Interviewer: The target is the Replication protein A C-terminal domain-containing protein from a Deltaproteobacteria bacterium.

Target sequence: MKPAEKPARKRVISRKTAGSTGSETVLGIIKKHKKGIDVSQLKAKTGFNDKKIRNIVHRASKQGKIKRIGRGLYVMA

Starting nanobody, numbered sequentially along the chain: DVQLVESGGGLVQPGGSLRLSCAASESIASFNFMAWYRQGPGEQRELVAVILLSGSTDYADSVKGRFTISRDNAKNMVYLLMSNLRPEDTAVYYCNRLEAEPWGQGTQVTVSS

Modelled complex:
Amino acid sequence: MKPAEKPARKRVISRKTAGSTGSETVLGIIKKHKKGIDVSQLKAKTGFNDKKIRNIVHRASKQGKIKRIGRGLYVMA
Amino acid sequence: DVQLVESGGGLVQPGGSLRLSCAASESIASFNFMAWYRQGPGEQRELVAVILLSGSTDYADSVKGRFTISRDNAKNMVYLLMSNLRPEDTAVYYCNRLEAEPWGQGTQVTVSS
Repeated sequence: MKPAEKPARKRVISRKTAGSTGSETVLGIIKKHKKGIDVSQLKAKTGFNDKKIRNIVHRASKQGKIKRIGRGLYVMA
Repeated sequence: DVQLVESGGGLVQPGGSLRLSCAASESIASFNFMAWYRQGPGEQRELVAVILLSGSTDYADSVKGRFTISRDNAKNMVYLLMSNLRPEDTAVYYCNRLEAEPWGQGTQVTVSS
């Protein structure tokens, strides 16, 4: 009988309150745009409101996940 | 290439409901993102809903509270349940892995009285 260990399936989604599905979506889109993408384009592509997009890109920039390359364009860091 | 086949569109009256289906040619269990997009006449394709492998979801503001995305990895299917449909929801709807080529043919949803 194997040792009583907790299943390997832990809650891997606990960050849906912290890391949000919207953040992952915006980052996924930025990743597809190697020449950069701006807030207006992200808003148009996602249908997320302006405040949500701005909060996501601000947070991701502070975390070093993306960078601004001029004219308000963002790319993956 | 992953082929995605959308179905379930049609003509409905305002306030009506439809369920869209997306069948994938490959297992979707390896794809973190599955999404529904739509493109209205003369418009760019826009995200409608996204679901992660974890089951977490998000929606465009215009459909929040009316649409529900789900995925069935065992059946290799993605769904979009659309409720309380409005004329503004008229579009071709596409299933995708988040802006990945190739796109499917889409399924037309027309909301008109």

Designer: Every structure and outcome here is a computed prediction, not a measurement.

Interviewer: What do N32K and L98M do to the starting nanobody, our reference?

Designer: Binder N32, in CDR1, grazes target E24, while L98, in CDR3, rests against target G28 and I29. The modelled interaction gets weaker. The lysine forms a salt bridge with E24, but methionine shifts to target T25, and binder E99 also loses I29. Lost packing may outweigh the new bridge, though neither change is isolated.

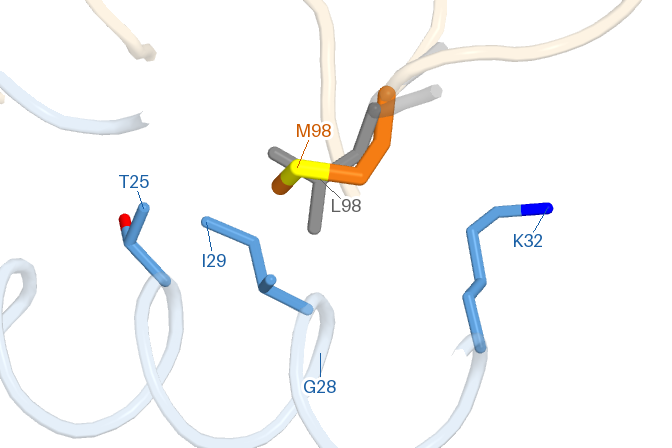
L98M near target T25, G28 and I29, with the old side chain gray, the new one orange and target residues blue. Dashes in these pictures mark polar contacts in a single prediction; the text goes by what most predictions agree on, which may be fewer bonds.

Interviewer: What about E99L in CDR3?

Designer: The glutamate touches target I29, hydrogen-bonds to H33 and forms a salt bridge with K45. Leucine makes the modelled interaction much weaker, with no reliable pose. It can form neither polar link, which probably matters.

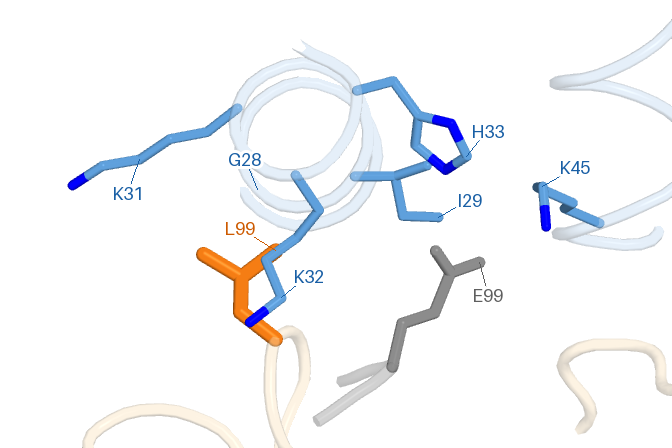
E99L laid onto the earlier design's pose, near target I29, H33 and K45.

Interviewer: And D58E in CDR2?

Designer: The aspartate sits against target T21, G22 and F48, hydrogen-bonds to the G22 backbone and pairs with K52. The predicted interaction weakens. Glutamate keeps the packing and salt bridge but loses the hydrogen bond, suggesting that its extra carbon misplaces the carboxylate.

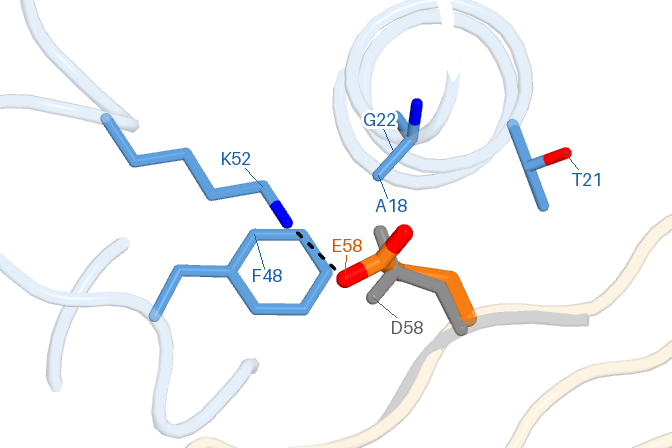
D58E beside target T21, G22, F48 and K52.

Interviewer: How does E99N fare?

Designer: It replaces the glutamate that meets target I29, H33 and K45, and the modelled interaction gets far weaker. No dependable pose emerges. Asparagine is shorter and uncharged, so polarity alone seems insufficient.

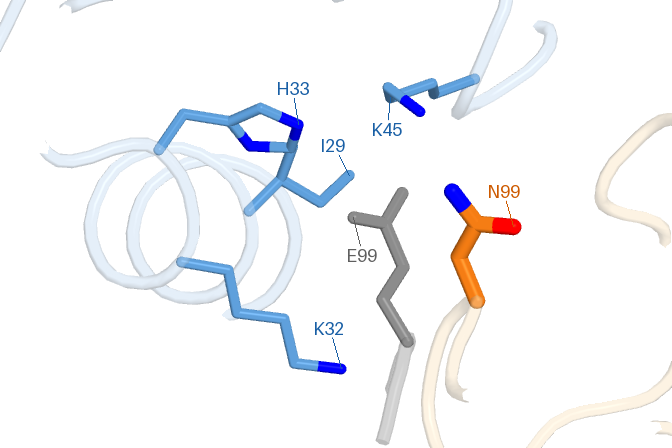
E99N near target I29, H33 and K45.

Interviewer: What if L98I and E99V come together?

Designer: Between them, the original residues contact target G28, I29, H33 and K45. The modelled interaction weakens sharply, leaving the pose uncertain. Losing the charge could explain this, though two side chains branching near the backbone might also strain CDR3.

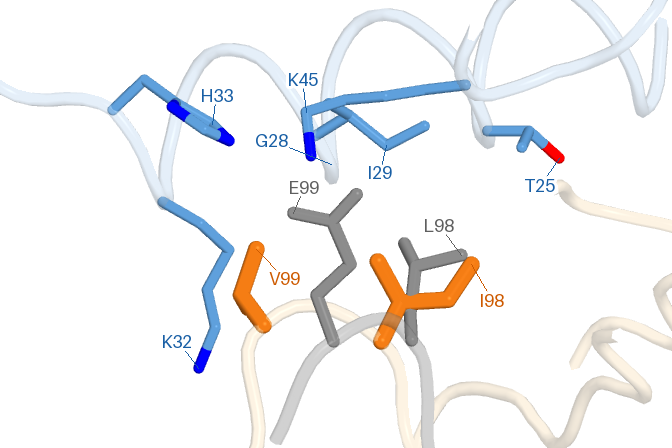
L98I and E99V laid onto the earlier design's pose, near target G28, I29, H33 and K45.

Interviewer: And L52I with S54W, in CDR2?

Designer: L52 leans on target T21, while S54 has no consistent partner. This variant's predicted interaction is much weaker, and it cannot be placed reliably. Either isoleucine's branching or tryptophan's bulk could be responsible.

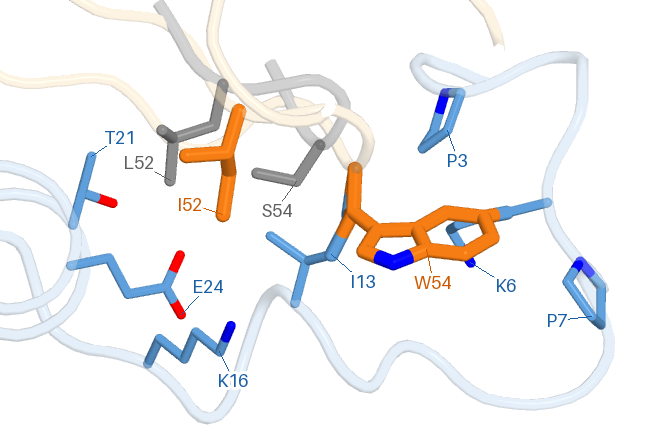
L52I and S54W, with target residues including K16, T21 and E24.

Interviewer: What happens with S30R and T57A?

Designer: S30, in CDR1, makes no lasting contact, and T57, in CDR2, only brushes target T21. The modelled interaction gets stronger, so this variant becomes the reference. Arginine finds no steady partner and alanine still just brushes T21, so their contacts don't explain the gain.

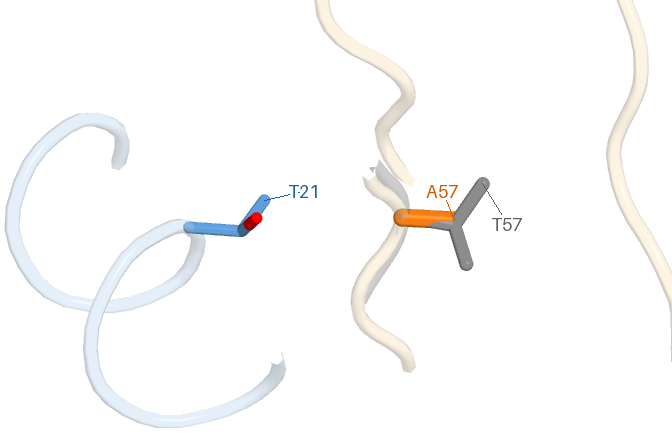
T57A beside target T21.

Interviewer: Suppose A57T restores the threonine while binder R30 stays?

Designer: The alanine has only marginal contact with target T21. Reverting it weakens the modelled interaction, so A57 stays. Threonine's contact is equally marginal, but binder F33 loses its packing against target T25. Alanine therefore contributes, perhaps by letting the binder settle differently.

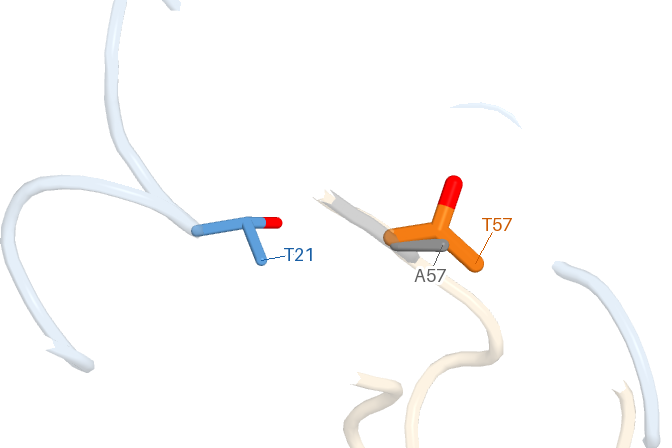
A57T near target T21, with the old binder laid onto the new pose.

Interviewer: What about S56G next door?

Designer: The serine also skims target T21. With glycine the predicted interaction strengthens, giving a new reference. The contact remains faint, so I can only infer that a smaller residue or freer backbone suits this part of CDR2.

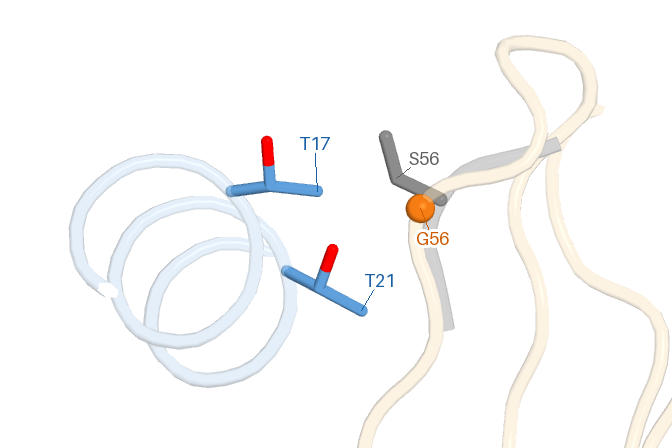
S56G near target T17 and T21.

Interviewer: How does F33T in CDR1 turn out?

Designer: The phenylalanine lies against E24 and T25 on a target helix. The modelled interaction becomes far weaker. Threonine holds no steady contact, probably because it lacks the ring's reach and broad face.

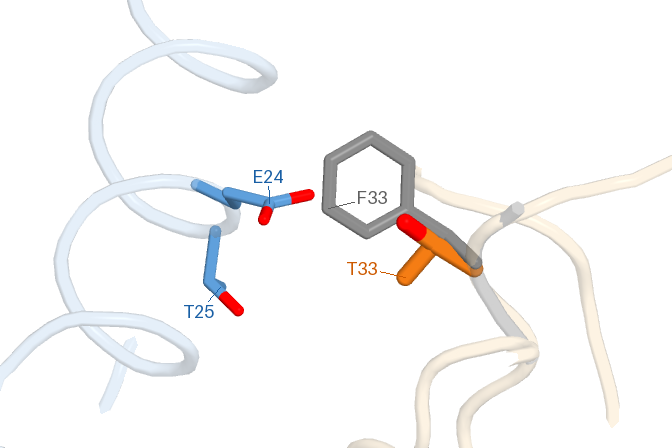
F33T beside target E24 and T25.

Interviewer: And G56V?

Designer: The glycine scarcely meets target T21. Valine greatly weakens the predicted interaction, and no trustworthy pose remains. That fits a position needing little bulk, or a backbone shape that valine resists.

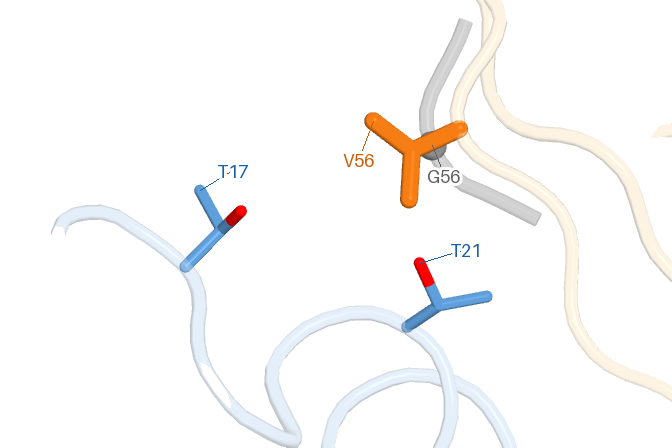
G56V near target T17 and T21.

Interviewer: What does E99D do?

Designer: In the current reference, the glutamate rests on target I29 and K32 and pairs with K45. The modelled interaction gets weaker. Aspartate keeps the salt bridge but loses the packing. Also gone are the hydrogen bond from binder N32 to target E24, the backbone bond from binder L47 to target K45, and binder L98's contact with I29. Length apparently matters alongside charge.

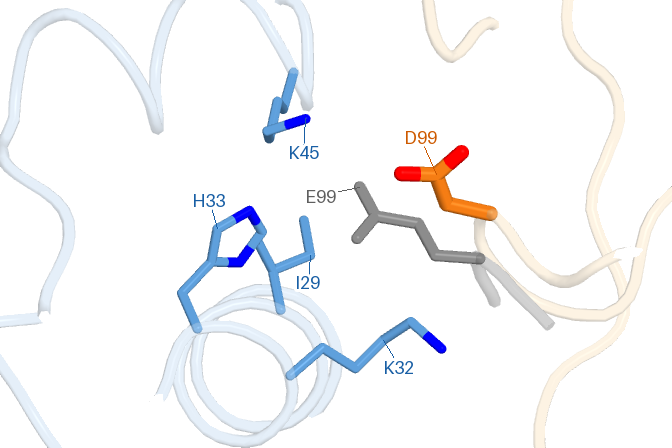
E99D among target I29, K32, H33 and K45.

Interviewer: What about F33W together with A100L?

Designer: Binder F33 lies against target E24 and T25, while A100, in CDR3, just reaches target K32. The modelled interaction gets much weaker, and the pose becomes unreliable. Tryptophan may be too large for the space against the helix, but the added leucine could also be responsible.

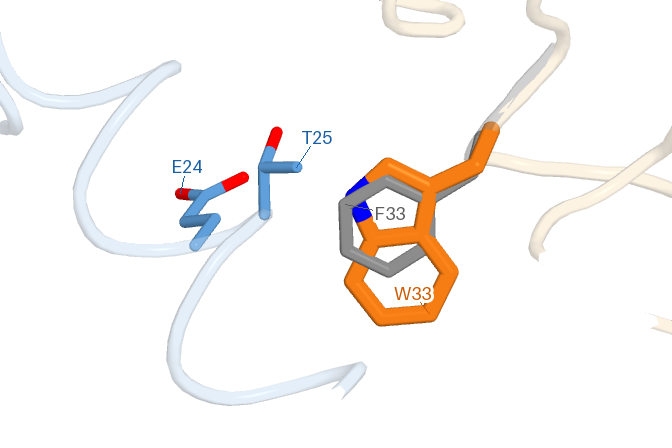
F33W beside target E24 and T25.

Interviewer: And E99L on this reference?

Designer: It replaces the glutamate that contacts target I29, K32 and K45. The predicted interaction weakens, though less drastically than with the earlier E99L. Leucine retains the I29 and K32 packing but has no salt bridge, and binder N32 and L47 lose their hydrogen bonds to the target. Packing seems to be only part of glutamate's job.

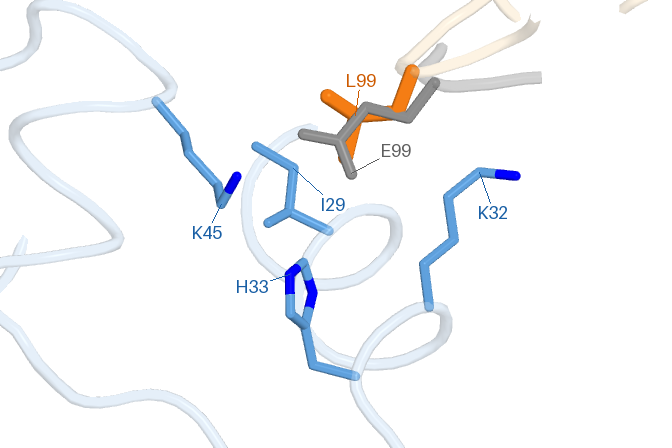
E99L among target I29, K32, H33 and K45.

Interviewer: How does F33V fare?

Designer: Valine takes the place of the ring resting on target E24 and T25. The result is a far weaker modelled interaction, with no dependable placement. Valine is hydrophobic but about as short as threonine, which suggests that this position needs reach and shape as well as a nonpolar surface.

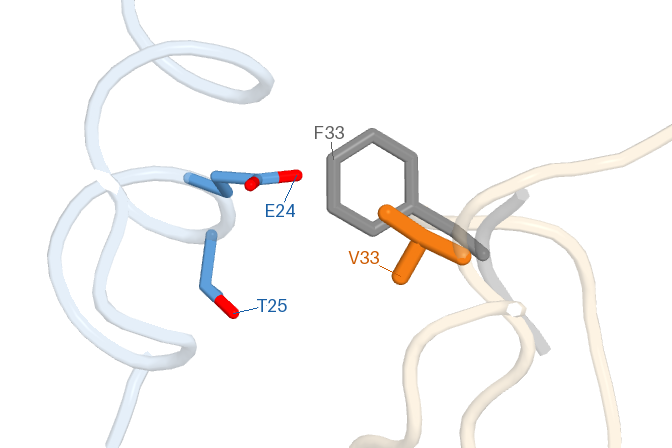
F33V beside target E24 and T25.

Interviewer: What does N32K do alone?

Designer: In the reference, binder N32 hydrogen-bonds to target E24. The modelled interaction gets stronger, and this variant becomes the reference. Lysine both packs against E24 and forms a salt bridge with it, so its long, positive side chain seems to suit that acidic residue. The earlier loss with N32K and L98M may therefore have come from the methionine, though the rest of the binder has changed since.

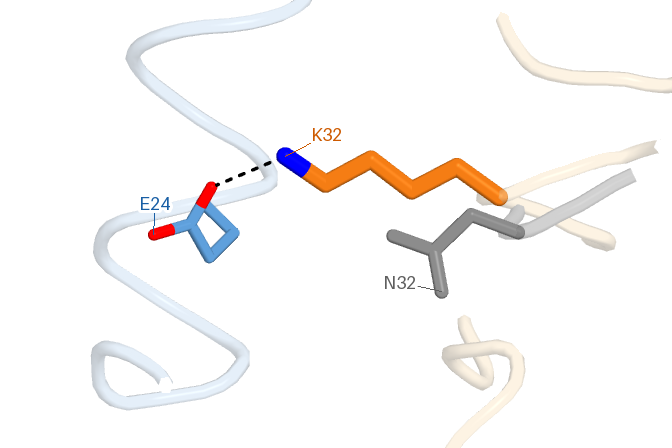
N32K beside target E24.

Interviewer: Which design is best overall?

Designer: This one, carrying S30R, N32K, S56G and T57A. Its modelled interaction is far stronger than the starting nanobody's, and its interface is predicted with confidence.

Final sequence: DVQLVESGGGLVQPGGSLRLSCAASESIARFKFMAWYRQGPGEQRELVAVILLSGGADYADSVKGRFTISRDNAKNMVYLLMSNLRPEDTAVYYCNRLEAEPWGQGTQVTVSS

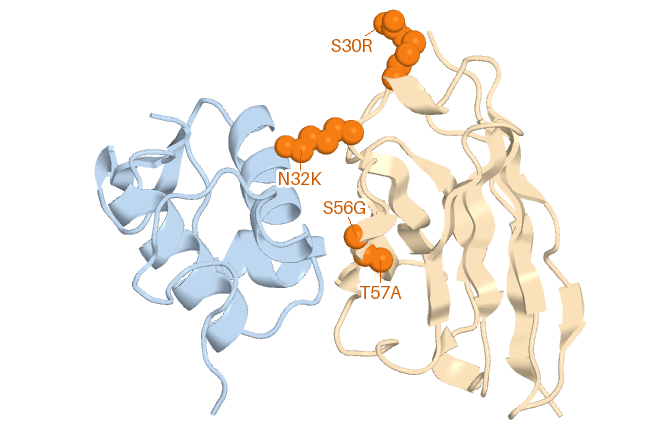
The whole final complex, with the target pale blue, the binder pale orange and the side chains that differ from the start as orange spheres.

Interviewer: So what does this target want from a binder?

Designer: The predictions favor close packing along the target helix from T21 to I29, flanked by well-placed opposite charges. In the binder, that means lysine at 32 for target E24, a short aspartate at 58 for target K52 and the G22 backbone, and a longer glutamate at 99 that pairs with target K45 while resting on I29. Phenylalanine at binder position 33 covers target E24, T25 and G28. The binder's leucines at 52 and 98 also lie against the helix, though each was changed only alongside another residue. Binder V50 and framework residues L47, A60 and D61 add contacts, but no variant tests them.

At the edge of the interface, the predictions favor small residues, glycine at 56 and alanine at 57, while the contribution of binder R30 remains unclear. They argue against branched side chains at 56 and 57, short ones at 33, lengthening the acid at 58, and shortening or neutralizing the one at 99.